# Nanobody mutations against a Caudoviricetes DNA binding protein

The target, a DNA binding protein from Caudoviricetes: MTMQHSTAEKRKRAERLVENLPDMLTASEVMEFFRVSRTTVGEWLKNGSLPGSMKIGRDWRIPKTDIIDLAIKMYGNTEETGEED

The starting nanobody, numbered sequentially along its chain: QVQLQESGGGLVQAGGSLRVSCAASGRGASSATMAWFRQAPGKEREFLAAMNSDGFTLYGDSVRGRFTISRDYAKNSVDLQLDGLRPEDTAVYYCAAMLLVRRRGRLELRYYWGQGTQVTVSS

Predicted starting complex, target first:
């Protein structure tokens, strides 16, 4: 039986990483979290990397669950390297 | 803590190719997500590509299809193959390691940067 312990652990860590983000993000907030350009976020919206996103008027609303899912893929195996003051 | 060493930059003619490499060492390096950025004079640092320790990749839009991120297991490095180079690709290319740290009980993403390697593309 292949348990999803590492998957669940990855999600838990990703949720803690983003715990202070709002439930729905603007494109600018995604840009700041991932340190990427608006054009890159636009490509991610176009290519399905942020699949729960919706356009309201001229603005995008990106659900935090999309950020969590991407963070799991990017950082799920990343170790905590230490503690600061 | 983590140390990064870029290599492989240089001068190349337009249409040419170059491979830049980033070796990471120190605590957390083997599990870090590695990324490549670049910065041309007078411009903001631009995200190019990232790869996690499992091989998942993510690209910026400006380089999709021309640049390929990969791992070199023999050198324990993360490489960026630069194909179809143009003069506007001239920049310092920076490796970054992205690690998780705990600060005041909160989990945060921490970036560690290399010194950069110059890529110059002549017309």
């Amino acid at each position: 039986m292949t348990m999803q312990h590492s998957t669940a652990e990855k999600r838990k860590r990703a949720e803690r990483l983003v715990e202070n983000l709002p439930d729905m993000l603007t494109a600018s907030e995604v840009m700041e979290f991932f340190r990427v350009s608006r054009t890159t976020v636009g490509e991610w919206l176009k290519n399905g990397s942020l699949p729960g996103s919706m356009k309201i008027g001229r603005d995008w609303r990106i659900p935090k669950t999309d950020i969590i899912d991407l963070a799991i893929k990017m950082y799920g195996n990343t170790e905590e390297t230490g503690e600061e003051d | 803590q983590v140390q990064l060493q870029e290599s492989g930059g240089g001068l190349v003619q337009a249409g040419g190719s170059l491979r830049v490499s980033c070796a990471a060492s120190g605590r957390g390096a083997s599990s870090a997500t590695m990324a490549w950025f670049r910065q041309a004079p007078g411009k903001e640092r631009e995200f190019l590509a990232a790869m996690n320790s499992d091989g998942f990749t993510l690209y910026g839009d400006s380089v999709r299809g021309r640049f390929t991120i990969s791992r070199d297991y023999a050198k324990n490095s993360v490489d960026l193959q630069l194909d179809g180079l143009r003069p506007e690709d001239t920049a310092v290319y920076y490796c970054a390691a992205m690690l998780l740290v705990r600060r005041r009980g909160r989990l945060e993403l921490r970036y560690y940067w290399g010194q950069g390697t110059q890529v110059t593309v002549s017309s």

All structures and changes in binding here are a computer model's predictions, not measurements.

## CDR3 and the target's helices

Q: What do L100I and L109Q, both in the nanobody's CDR3, do to the starting design?

A: Computed binding goes up, and this mutant becomes the incumbent, the best design so far. L109 only packed against the target's Y75. Q109 keeps that contact, reaches L17 and F33, and hydrogen bonds to Y75 and the F33 backbone. I100 trades the target's L17 and T78 for Y75, while staying against E80 and keeping a backbone hydrogen bond with T81. Glutamine's amide plausibly suits a site with polar partners, but the two mutations share the credit.

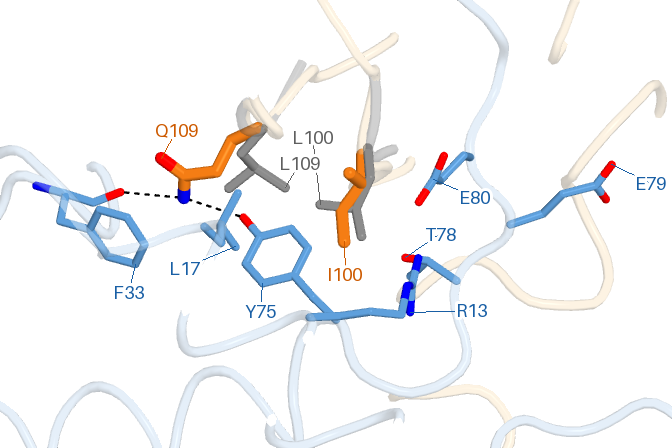
L100I and L109Q near target L17, F33, Y75 and E80, with old side chains in gray, new ones in orange and target residues in blue. Dashes in these pictures mark polar contacts in a single prediction; the discussion ignores those that don't recur across predictions.

Q: What if F56Y in CDR2 is paired with the reversion I100L?

A: Computed binding goes down sharply, and the incumbent stays. F56 lay against the target's L70 and K73, and I100 against Y75 and E80. The mutant has no reliable bound structure, so the contacts cannot explain why such conservative swaps cost so much.

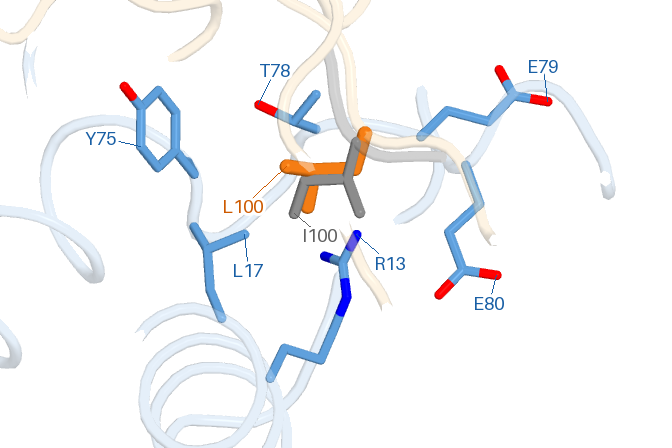
I100L with target R13, L17, Y75 and E80.

Q: How do R102F and L107K fare in CDR3?

A: Computed binding goes far down, and both are dropped. R102 formed a salt bridge with the target's E80, despite lying near the like-charged R16, while L107 rested on R13, R16 and L17. The model cannot place this mutant with confidence. Phenylalanine cannot form the salt bridge, and lysine would bring positive charge to two arginines, so either could be responsible.

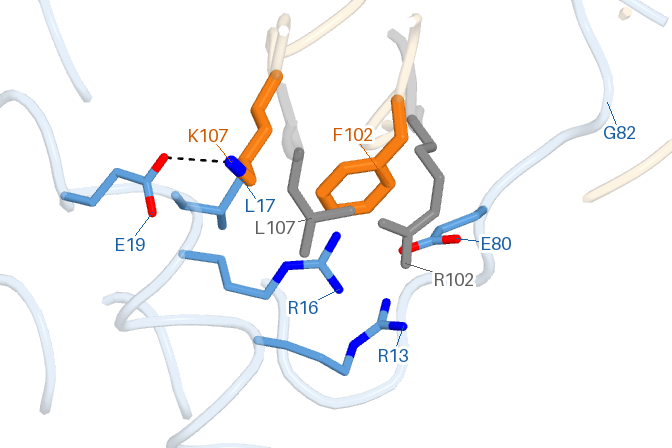
R102F and L107K with target R13, R16, L17 and E80.

## Along the target's C-terminal stretch

Q: What happens with T33W in CDR1?

A: On its own, it sends computed binding steeply down and is discarded. The nanobody's T33 sat against the target's M74 and hydrogen bonded to its backbone. No convincing complex emerges with tryptophan, which probably needs too much room and lacks threonine's well-placed hydroxyl.

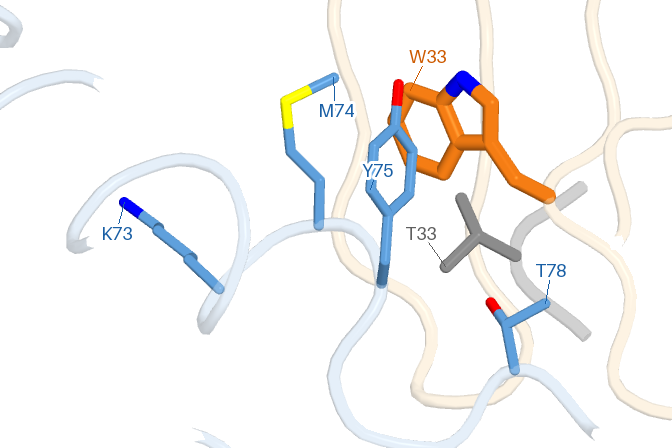
T33W with target K73, M74, Y75 and T78.

Q: And Y112W, toward the end of CDR3?

A: Computed binding goes down, so tyrosine stays. Y112 only grazed the target's T81, and W112 finds no lasting partner. Elsewhere, the nanobody's T33 stops packing on the target's M74. The larger ring may disturb the neighboring loops, though the contacts say little.

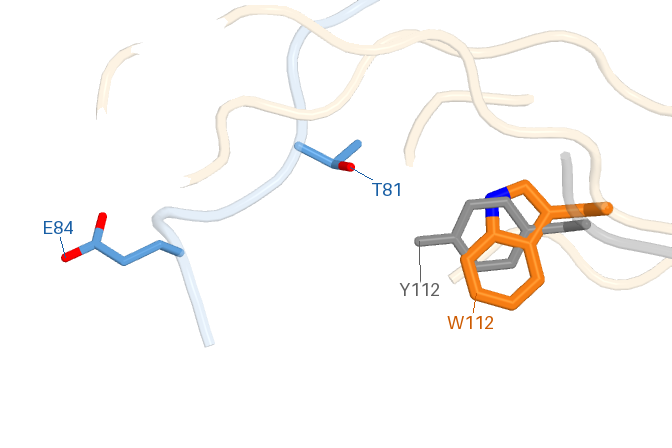
Y112W with target T81 and E84.

Q: What about T33L in CDR1 together with I100Y in CDR3?

A: The result is a large drop in computed binding, and neither is kept. Leucine cannot reproduce T33's side-chain hydrogen bond to the target's M74 backbone, and tyrosine adds a bulky ring where I100 fitted against Y75 and E80. With no trustworthy structure, both remain suspects.

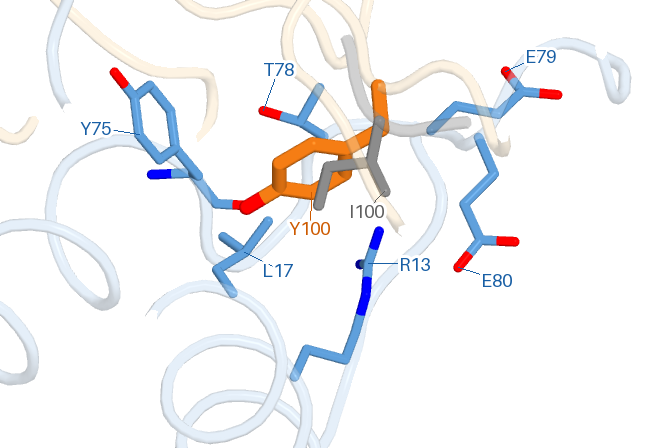
I100Y with target R13, L17, Y75 and E80.

Q: How does the nanobody respond to S31R in CDR1 and F56P in CDR2?

A: Computed binding goes down a long way, leaving the incumbent in place. S31 touched the target's T78 and hydrogen bonded to the E79 backbone, whereas R31 only packs on E79. P56 loses phenylalanine's hold on L70 and K73, and nearby nanobody residues lose contacts with M74, W44 and T39. Proline may distort CDR2, and a new salt bridge from CDR3's R103 to the target's D85 does not make up the loss.

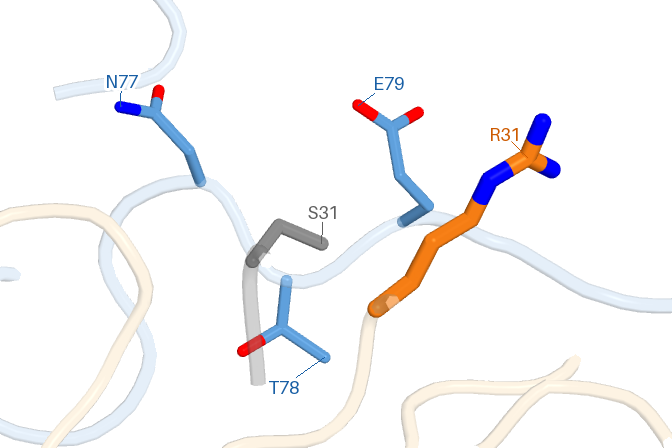
S31R with target N77, T78 and E79.

Q: What comes of combining S31G, L58G, R106K and Y111H across all three loops?

A: Computed binding goes down heavily, and the set is rejected. The glycines remove S31's hydroxyl and the L58 side chain, which covered the target's hydrophobic W44, L70 and M74. R106 engaged E19 and N20, while Y111 packed on R35 and bonded to the F34 backbone. Stripping L58 looks costly, but the mutant's placement is too uncertain to single out a cause.

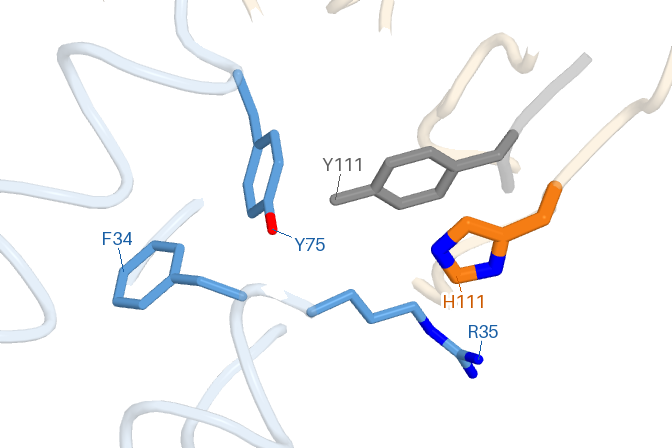
Y111H with target F34, R35 and Y75.

Q: What follows from S53G in CDR2 plus L99R in CDR3?

A: Down goes computed binding, and the incumbent holds. Glycine gives up S53's hydrogen bond to the target's N77. R99 touches T81 where leucine touched T78, and forms no salt bridge despite the acidic residues nearby. The nanobody's S31 also loses T78 and E79, suggesting a looser grip on this whole loop.

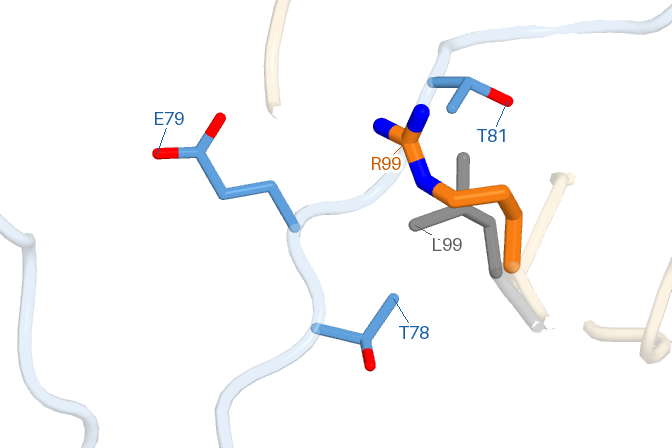
L99R with target T78, E79 and T81.

## The M74 patch and the acidic tail

Q: What does M98I do at the base of CDR3?

A: Computed binding goes up, making this the new incumbent. M98 touched the target's M74 and Y75, while I98 touches only Y75. The nanobody's Q109 also loses its hydrogen bond to Y75, and T33 its packing on M74. The contacts do not explain the gain, though a stiffer, branched side chain might steady the loop.

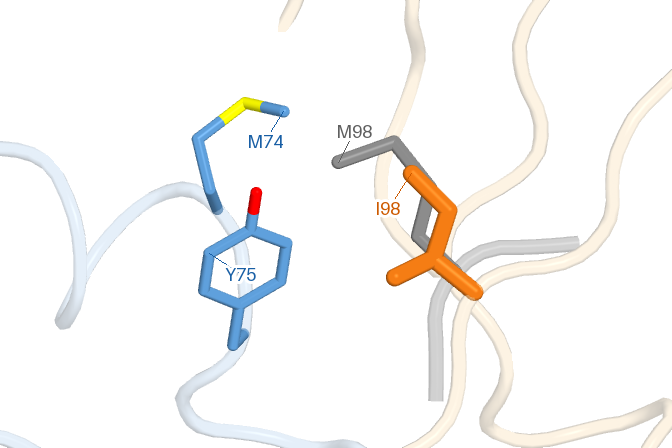
M98I with target M74 and Y75.

Q: How does F56Y behave by itself?

A: Computed binding holds about level, and the incumbent keeps its phenylalanine. F56 lay across the target's L70, K73 and M74. Y56 retains only K73, and the nanobody's S53 loses its bond to N77. The added hydroxyl seems tolerable here, so F56Y alone probably does not account for the earlier drop with I100L.

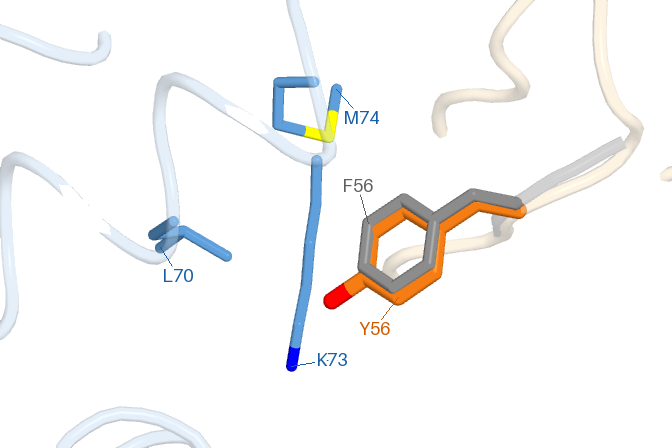
F56Y with target L70, K73 and M74.

Q: What about G28S in CDR1, A50L in CDR2, and R103K and R106K in CDR3?

A: Together they send computed binding up, and all four enter the incumbent. S28 hydrogen bonds to the target's E79, which glycine only brushed. L50 offers M74 more hydrophobic surface than alanine did. K103 rests on D85, where arginine skimmed E83, and K106 remains at the fringe of E19 and N20. Meanwhile, the nanobody's I100 gains contact with the target's R13, and R102 is no longer close to R16. The new hydrogen bond and fuller packing are plausible contributors, but neither is isolated.

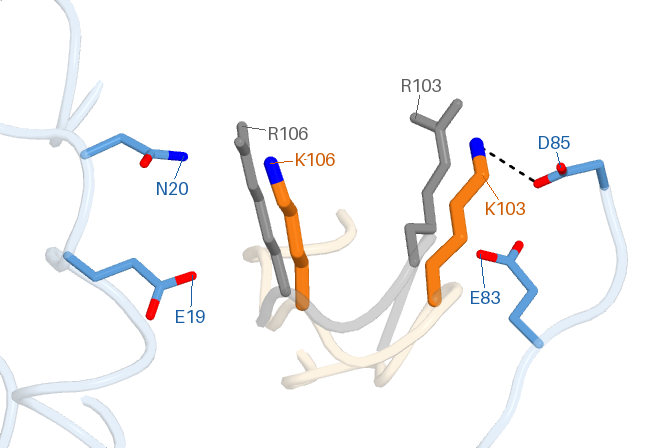
R103K and R106K with target E19, N20, E83 and D85.

Q: What if CDR2 carries F56K instead?

A: Computed binding goes down, so F56 remains. Its ring lay on the target's K73 and M74, whereas lysine makes no stable contact, and new CDR1 hydrogen bonds to T78 and E79 do not compensate. Given that tyrosine is tolerated, this site appears to prefer an aromatic ring to a positive charge beside K73.

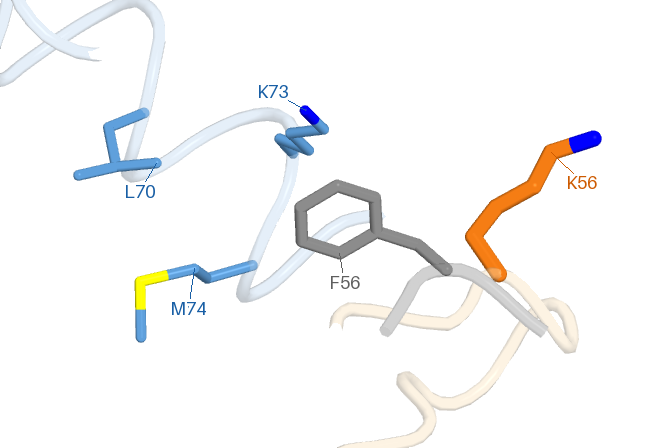
F56K with target L70, K73 and M74.

## CDR1 and the CDR3 contacts

Q: What does S31R do without F56P?

A: Computed binding is essentially unchanged, and serine is retained. As before, arginine trades contact with the target's T78 and a bond to the E79 backbone for packing on E79. Position 31 looks tolerant, which points to proline as the likelier problem in the earlier pair.

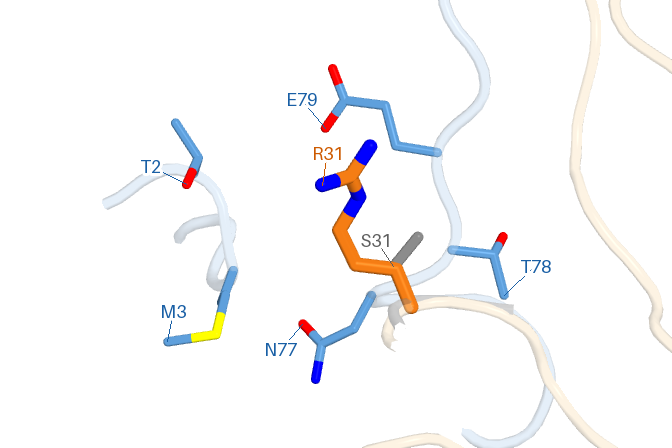
S31R with target N77, T78 and E79.

Q: How do L107F and Y111V fare in CDR3?

A: Computed binding goes down steeply, and neither carries forward. L107 nestled among the target's R13, R16, L17 and E80, and Y111 lay on R35. The model finds no dependable arrangement for the mutant. Phenylalanine may crowd the first site, or valine may fall short of the second.

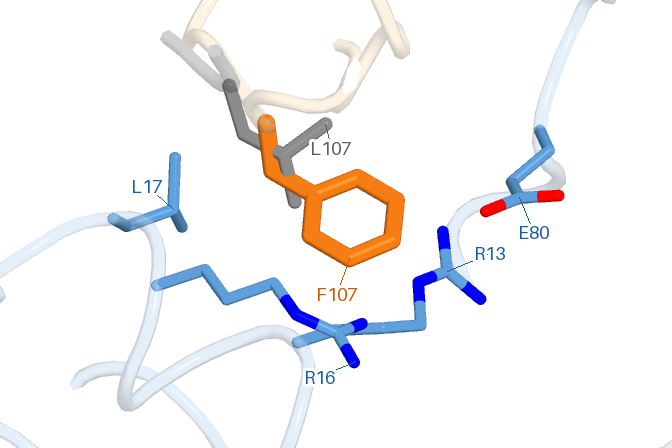
L107F with target R13, R16, L17 and E80.

Q: What is the effect of R27G and T33M, both in CDR1?

A: This pair takes computed binding down and is set aside. Position 27 hardly meets the target's E79 with either residue. M33 packs on M74 and Y75 but gives up threonine's hydrogen bond to the M74 backbone, while the nanobody's L58 and I98 lose M74 and Y75 respectively. Methionine may displace its neighbors, fitting the earlier losses with large residues here, although R27G could contribute.

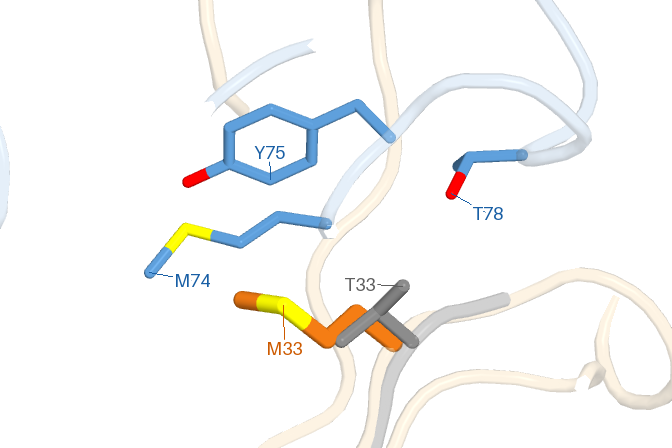
T33M with target M74, Y75 and T78.

Q: What happens with I100L, V101I, Q109E and R110K, all in CDR3?

A: Computed binding goes far down, and the incumbent stands. L100 loses the target's R13 and L17, though it gains E80 and a backbone bond with E79. I101 spreads along T81 to E84, where valine had little contact, and K110 moves the salt bridge from E83 to E84. E109 bonds to Y75 but loses the target's F33, whose backbone bond plausibly needs a donor that glutamate lacks. Added tail contacts may not offset these helix losses, but no single mutation can be blamed.

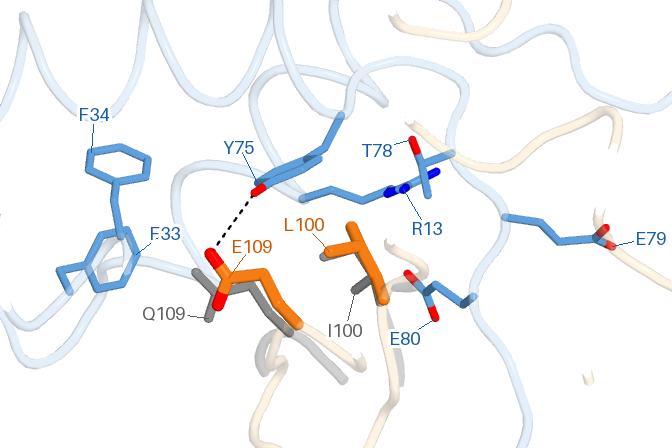
I100L and Q109E with target R13, F33, Y75 and E80.

Q: What about S28D in CDR1, N52M in CDR2, and L107Y and Y111H in CDR3?

A: Computed binding goes down by a wide margin, and none is adopted. Aspartate would put negative charge by the target's E79, and methionine cannot replace N52's hydrogen bond to the K73 backbone. L107's fit against R13, R16 and L17 and Y111's against R35 are also at stake. Without a credible bound structure, the cause stays open.

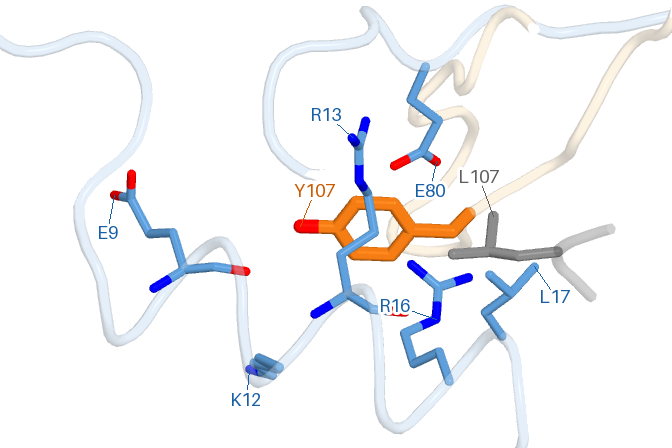
L107Y, laid onto the incumbent's pose, with target R13, R16, L17 and E80.

## What the target wants

The best design carries G28S, A50L, M98I, L100I, R103K, R106K and L109Q. Its computed binding is far above the start's, and its interface is confidently modelled.

Its sequence: QVQLQESGGGLVQAGGSLRVSCAASGRSASSATMAWFRQAPGKEREFLALMNSDGFTLYGDSVRGRFTISRDYAKNSVDLQLDGLRPEDTAVYYCAAILIVRKRGKLEQRYYWGQGTQVTVSS

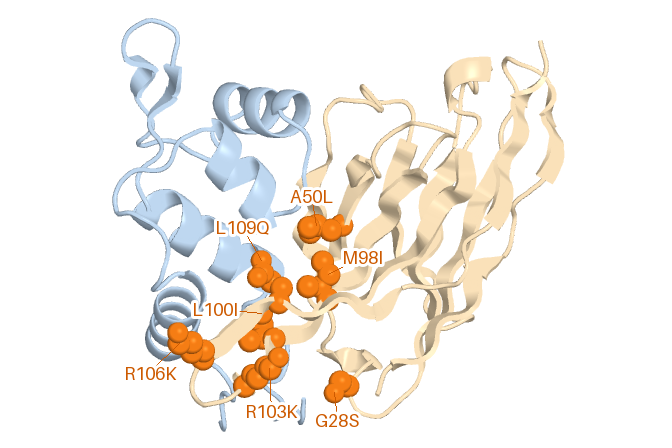
The final complex, with the target pale blue, the nanobody pale orange and side chains that differ from the start as orange spheres.

The predictions favor hydrophobic cover for the target's W44, L70, M74 and Y75, supplied by the nanobody's L50, L58, I98 and an aromatic residue at 56. I100 and L107 pack against the target's R13 and L17, and Y111 lies on R35.

Around this core, they favor compact hydrogen-bonding side chains. The nanobody's T33, N52 and Q109 reach the target's backbone at M74, K73 and F33, while S53 and D54 engage N77 and S28 engages E79. Positive R102, K103 and R110 suit the acidic tail at E80, D85 and E83. Many of these preferences are inferred from contacts or grouped mutations.

The clearest things to avoid are tryptophan at nanobody positions 33 and 112 and lysine at 56. Other large residues at 33, proline at 56, and replacements of I100, L107 or Y111 also accompany drops in computed binding, though only in combination with other mutations.